Editing a nanobody against a YdhG-like protein

A helical methionine, with its long, flexible, nonpolar side chain, marked the binding site on the target, a YdhG-like domain-containing protein from Chloroflexota. All structures and outcomes here reflect how a computer model saw the interface, and none was measured at the bench.

Target sequence, possibly a single domain: MPLHQDSPTVLSVIDGMTKKRRALVMRLREIVLSLGGVEERTLYDHFCREWTPAFYTRGTQLCHVHDFGADLRATMFVGMKTLEPFIMASDGLSLENHRMVAETPAPRNTKELRMPITSMKDVDEFVALVRVKWEFVHRAGV

Starting nanobody: DVQLVESGGGLVQPGGSLRLSCAASESISSIKALAWYRQGPGEQRELVAVIILPEIIYYADSVKGRFTISRDNAKNMVYLLMSNLRPEDTAVYYCNRGPNGPWGQGTQVTVSS

Predicted starting complex, target first:
Amino acid sequence: MPLHQDSPTVLSVIDGMTKKRRALVMRLREIVLSLGGVEERTLYDHFCREWTPAFYTRGTQLCHVHDFGADLRATMFVGMKTLEPFIMASDGLSLENHRMVAETPAPRNTKELRMPITSMKDVDEFVALVRVKWEFVHRAGV
Amino acid sequence: DVQLVESGGGLVQPGGSLRLSCAASESISSIKALAWYRQGPGEQRELVAVIILPEIIYYADSVKGRFTISRDNAKNMVYLLMSNLRPEDTAVYYCNRGPNGPWGQGTQVTVSS
């Protein structure tokens, strides 16, 4: 039984974006899929009435991307007791990324990192965070 | 490949203080993030504190207000000043530049009456 009978593919959603946003989101997708063990799907956002690309590893959402028309935004959820300490201990992230994670509020013990994507630099900054989350999910341990 | 060697552990009573040191085999001035971790008996290794140049310091909730991380780039040293120690702070403490290792031998801290 299908989960969403007429849900589009991630590629078809990206194809509907402007030329510049297509390039940005395709780059993001390419890097995220290259991490290995990543499943892509689309999620329906009832407020925007649009399907959004989302990426998962081992059942955990790595990130999702919204094209709001006015802006393009990538989002990653960070649990304060688990993923946040792992991110803050990573030495491969920019100061801007560390500051954003430290300063993002967590009203329910989960930070919602929202990053506007306007350039390939923004893509690179965002996927660096996604890579750390992927490492967290795939870490050796009990 | 920087090597980090922990020292300064020991036996202290509850409420006591202890300063841990981490000596680096080469310059740490270009290393952006340096951290202390600990692993108690039968537990997973957990982050205690991280210092991120130039200005970000982050502490685990369990040690906030009691522990202070600092670094001295000129001496290639990282420190953890532990105050108001509790039995649950008993662990092997590790210094590292990331969460994934490699890990040194660590330094044992034991808090007991």

Residues were numbered sequentially along each chain, without an antibody numbering scheme. Each candidate was made from the best design so far, the parent, and compared with it.

Candidate 1. Binder Lys32 to His edited a CDR1 residue that grazed target Asp91, Leu93, Ser94 and Leu95. With this edit, binding was likely to be poorer. No reliable pose emerged, and the parent stayed. Histidine is shorter and mostly uncharged, so it may have lacked lysine's reach toward this acidic loop.

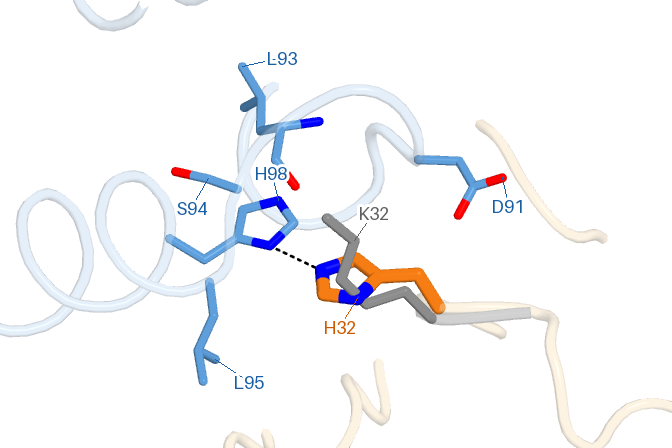
Binder Lys32 to His near target Asp91, Leu93, Ser94 and Leu95, with the old side chain gray, the new one orange and target residues blue. Each close-up shows one of several predicted models, with close polar atoms joined by dashes; the text goes by what most predictions agree on, which may be fewer bonds.

Candidate 2. Binder Val50 to Leu lengthened a CDR2 side chain that rested on target Met88. When the edit was modeled, the complex was destabilized. The binder could not be placed with confidence, and valine was kept. Both residues are hydrophobic, which suggested a problem of size or shape against the methionine.

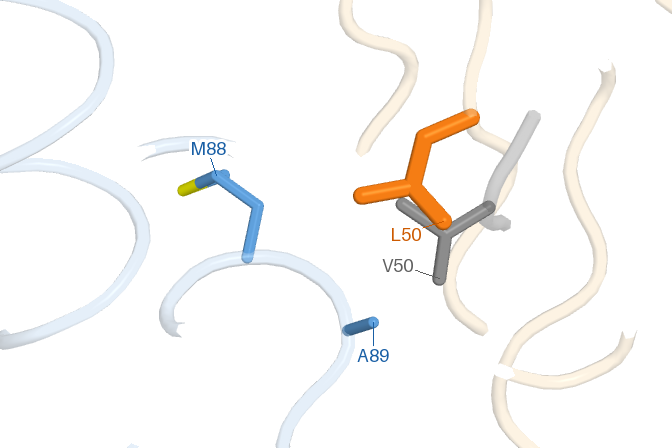
Binder Val50 to Leu beside target Met88 and Ala89.

Candidate 3. Binder Pro99 to Asn was examined at a CDR3 position that lay against target Phe86 and Ala89. Predicted binding was essentially unaffected. Asparagine packed on Ala89 and formed a backbone-to-backbone hydrogen bond with it, but lost the Phe86 contact. Gain and loss may have canceled, and the parent was unchanged.

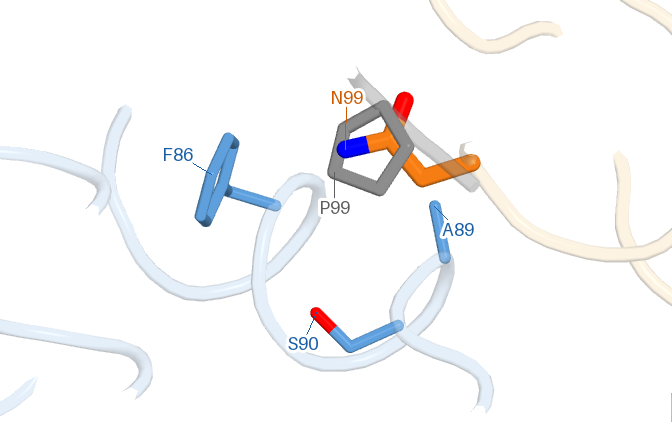
Binder Pro99 to Asn beside target Phe86, Ala89 and Ser90.

Candidate 4. Binder Ile56 to Phe put an aromatic ring where CDR2 met target His98 and Arg99. What the edit produced was tighter predicted binding. The ring kept both contacts and added target Met88 and Leu95. Binder Tyr58 also gained a hydrogen bond to target Glu84, while binder Glu55 lost its salt bridge to target Arg99. Broader nonpolar coverage probably helped outweigh that loss, and this candidate became the parent.

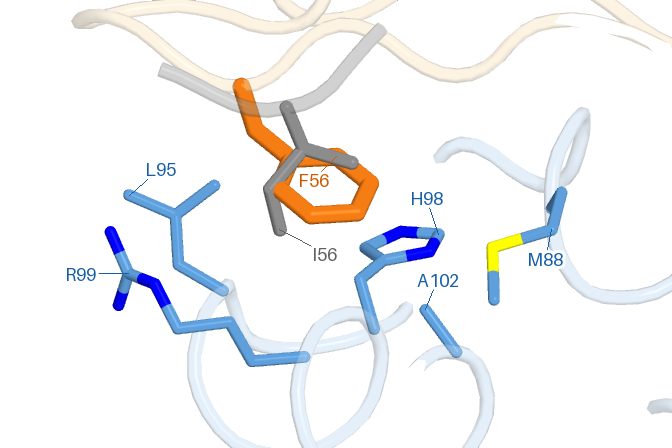
Binder Ile56 to Phe among target Met88, Leu95, His98 and Arg99.

Candidate 5. Binder Gly98 to Asp added an acidic side chain where CDR3 just brushed target Ala89. If the binder took on this edit, its engagement would likely be impaired. Aspartate found no lasting target contact and was dropped. The loop may have needed glycine's small size or backbone freedom.

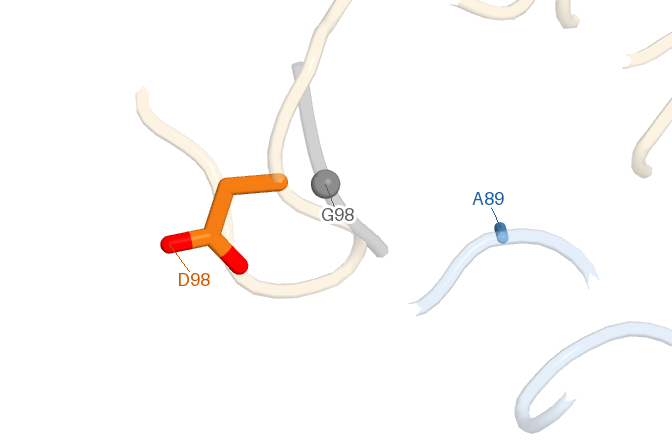
Binder Gly98 to Asp near target Ala89.

Candidate 6. Binder Leu53 to Trp enlarged a CDR2 residue that made only glancing contact with target Leu95. On this prediction, the edit would make binding little different. Tryptophan merely skimmed the same leucine, so its extra surface apparently went unused. The parent stayed.

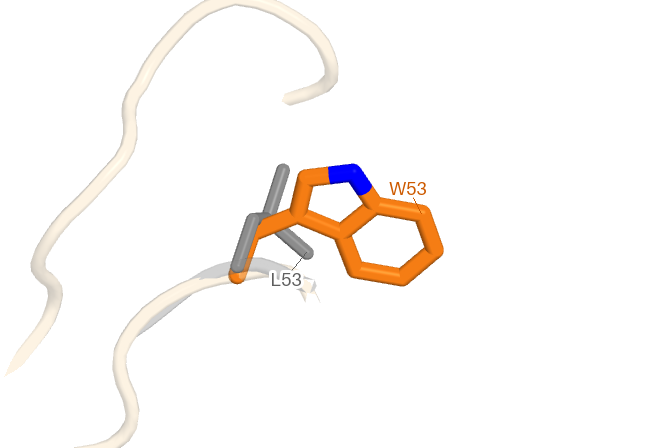
Binder Leu53 to Trp, with no target residue close enough to be drawn.

Candidate 7. Binder Phe56 to Tyr added a hydroxyl to the ring that packed on target Met88, Leu95, His98 and Arg99. With this edit, binding was expected to be poorer. The model settled on no trustworthy pose, and phenylalanine remained. The hydroxyl may have crowded the patch or been buried without a hydrogen-bond partner.

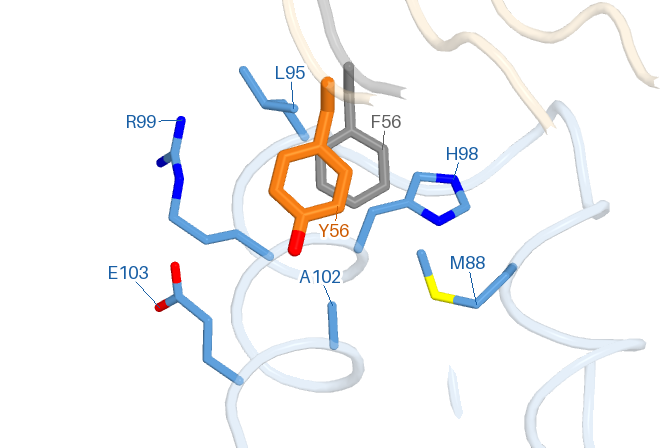
Binder Phe56 to Tyr among target Met88, Leu95, His98, Arg99, Ala102 and Glu103.

Candidate 8. Binder Gly98 to Tyr placed a large ring at the light contact with target Ala89. When it was modeled, the complex was severely destabilized. No confident pose was found, and the edit was discarded. There was plausibly too little room for a ring between CDR3 and the target.

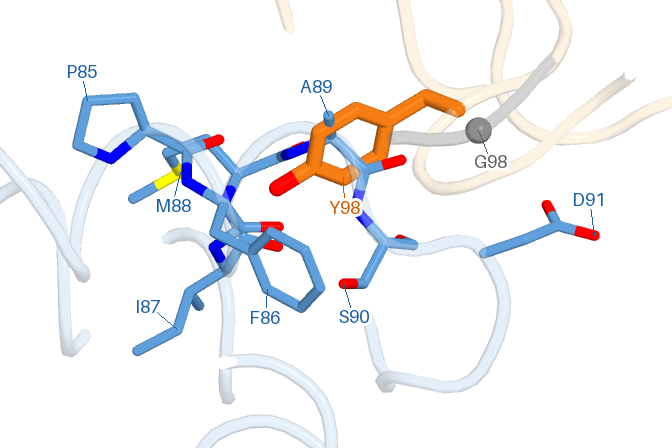
Binder Gly98 to Tyr, laid onto the parent's pose, with target residues Pro85 through Asp91.

Candidate 9. Binder Gly98 to Leu was examined next, a branched nonpolar side chain at the position grazing target Ala89. Predicted binding was greatly diminished. The pose was again uncertain, and glycine stayed. Since acidic, aromatic and aliphatic replacements had all lost ground, space or loop geometry seemed a likelier cause than polarity.

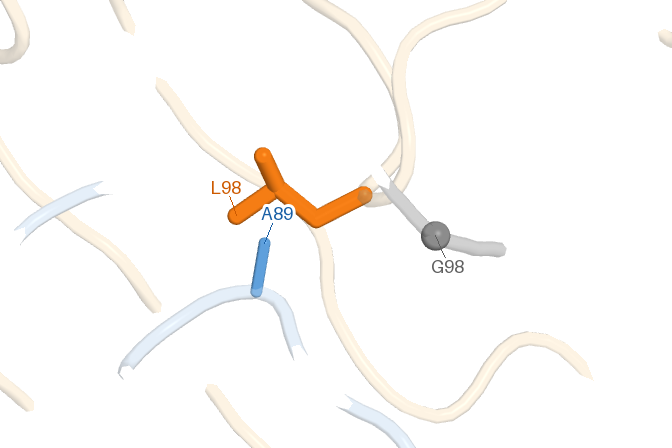
Binder Gly98 to Leu near target Ala89.

Candidate 10. Binder Tyr58 to Ile replaced a CDR2 residue that packed on target Glu84 and Met88 and hydrogen-bonded to Glu84. The result was much weaker predicted binding. No dependable pose remained, and tyrosine was retained. Isoleucine has neither the flat ring nor the hydroxyl, and either loss could have mattered.

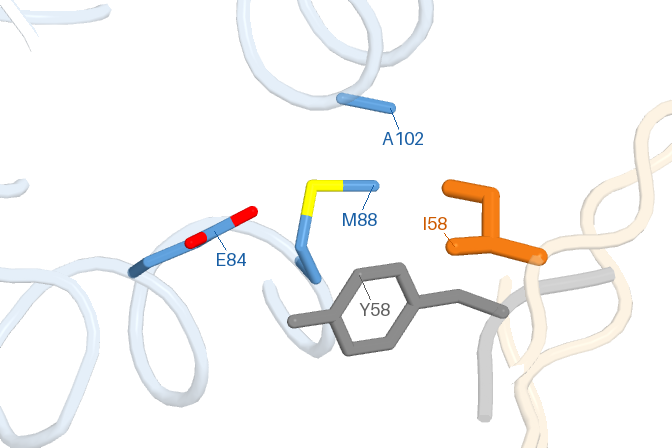
Binder Tyr58 to Ile beside target Glu84, Met88 and Ala102.

Candidate 11. Binder Arg97 to Asn removed a CDR3 charge that had paired with target Asp91 in the starting design but only brushed Ala89 and Asp91 in the parent. If the binder took on this edit, its engagement would likely be preserved. Asparagine made no consistent target contact, suggesting that arginine had been contributing little by then. The parent was unchanged.

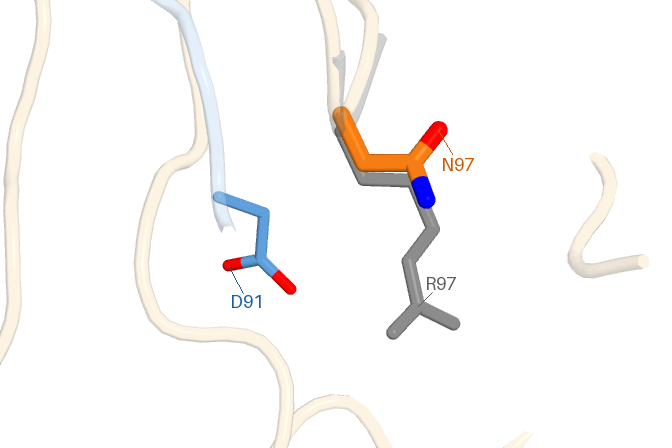
Binder Arg97 to Asn near target Asp91.

Candidate 12. Binder Pro99 to Asn was tried again, now alongside binder Phe56, with the proline still resting on target Phe86 and Ala89. On this prediction, the edit would make binding stronger. Asparagine kept both packing contacts and hydrogen-bonded to the Phe86 backbone. Unlike in candidate 3, it added a bond without giving up a contact, perhaps because Phe56 had subtly reseated the binder. This became the parent.

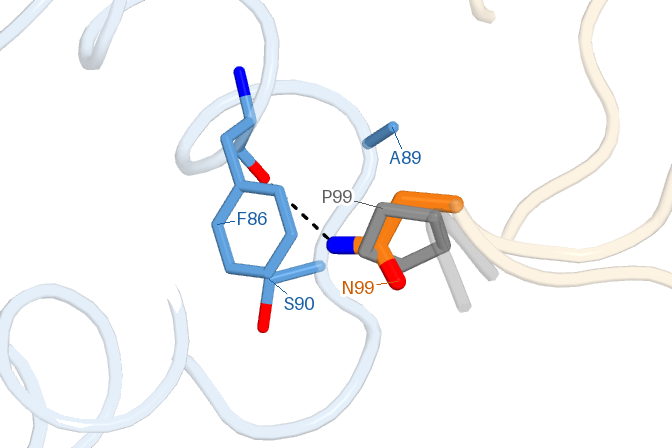
Binder Pro99 to Asn in the Phe56 background, beside target Phe86, Ala89 and Ser90.

Candidate 13. Binder Ala33 to Val enlarged a CDR1 residue that scarcely reached target Ala89 and Asp91. With this edit, binding was likely to be better. Valine packed against both, and binder Val50 gained contact with target Ala89 too. The two added methyl groups probably filled a small gap, and the edit was carried forward.

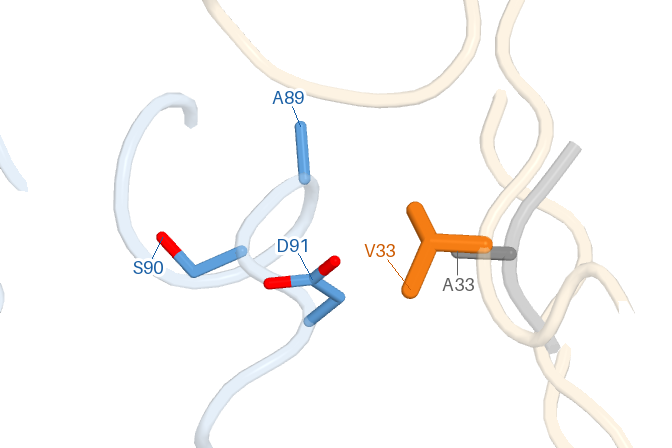
Binder Ala33 to Val beside target Ala89, Ser90 and Asp91.

Candidate 14. Binder Gly98 to Gln introduced a flexible polar side chain at the faint contact with target Ala89. When it was modeled, the complex was destabilized. Glutamine packed on target Asp91 and hydrogen-bonded to it, so the contacts did not explain the outcome. As with the other replacements, losing glycine may have strained the loop. The parent stayed.

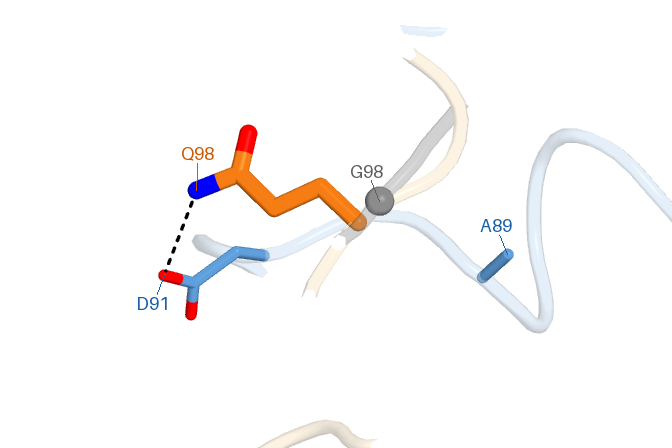
Binder Gly98 to Gln near target Ala89 and Asp91.

Candidate 15. Binder Asn100 to Lys was examined at a CDR3 position with no persistent target contact. Predicted binding was about the same. Lysine formed a salt bridge with target Glu135, outside the main site, but was not adopted. Such peripheral ion pairs compete with water, which may explain the lack of benefit.

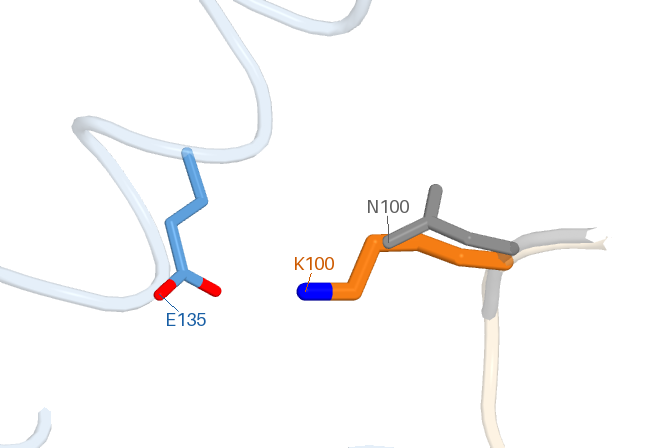
Binder Asn100 to Lys near target Glu135.

Candidate 16. Binder Leu53 to Gly, Ile57 to Thr and Asn100 to Ser were made together. Leu53 had grazed target Leu95, and the other two had no steady contact. The combination produced tighter predicted binding and became the parent. None of the new residues held a target contact, and binder Ile52 and Pro54 stopped packing on target Leu95. The contacts therefore did not account for the gain, and no single edit could be credited.

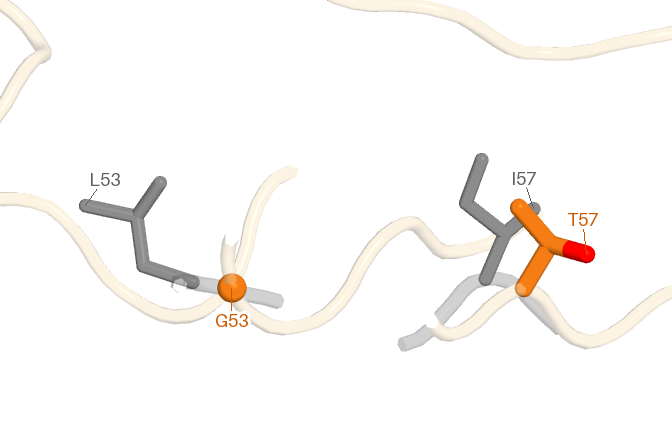
Binder Leu53 to Gly and Ile57 to Thr, with no target residue close enough to be drawn.

Candidate 16 was the best design overall, with a confidently modeled interface and far better predicted binding than the start. It carried Ala33 to Val, Leu53 to Gly, Ile56 to Phe, Ile57 to Thr, Pro99 to Asn and Asn100 to Ser.

Final nanobody: DVQLVESGGGLVQPGGSLRLSCAASESISSIKVLAWYRQGPGEQRELVAVIIGPEFTYYADSVKGRFTISRDNAKNMVYLLMSNLRPEDTAVYYCNRGNSGPWGQGTQVTVSS

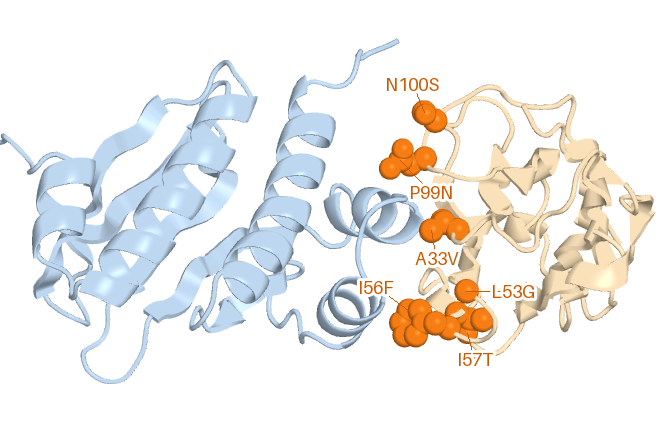
The final complex, with the target pale blue, the binder pale orange and side chains that differ from the start as orange spheres.

The predictions favored close nonpolar packing around target Met88 and Ala89, edged by hydrogen bonds. In CDR2, binder position 56 did best as phenylalanine, which finally lay on target Leu95, His98 and Arg99. Binder Tyr58 covered target Met88 and Ala102 while bonding to Glu84. Compact valines suited binder positions 33 and 50, both against target Ala89. Binder Asn99 and Lys32 bonded to the backbones of target Phe86 and Leu93, respectively, although asparagine helped only once Phe56 was present. Binder Leu47 on target Pro85 and binder Ile52 on target His98 completed the interface but were never edited.

On the binder, the predictions argued against histidine at 32, leucine at 50, tyrosine at 56, isoleucine at 58 and every replacement tried for Gly98. Extra bulk at 53 and a peripheral salt bridge from 100 brought no computed benefit, so the preference was for a snug fit at the center of the site.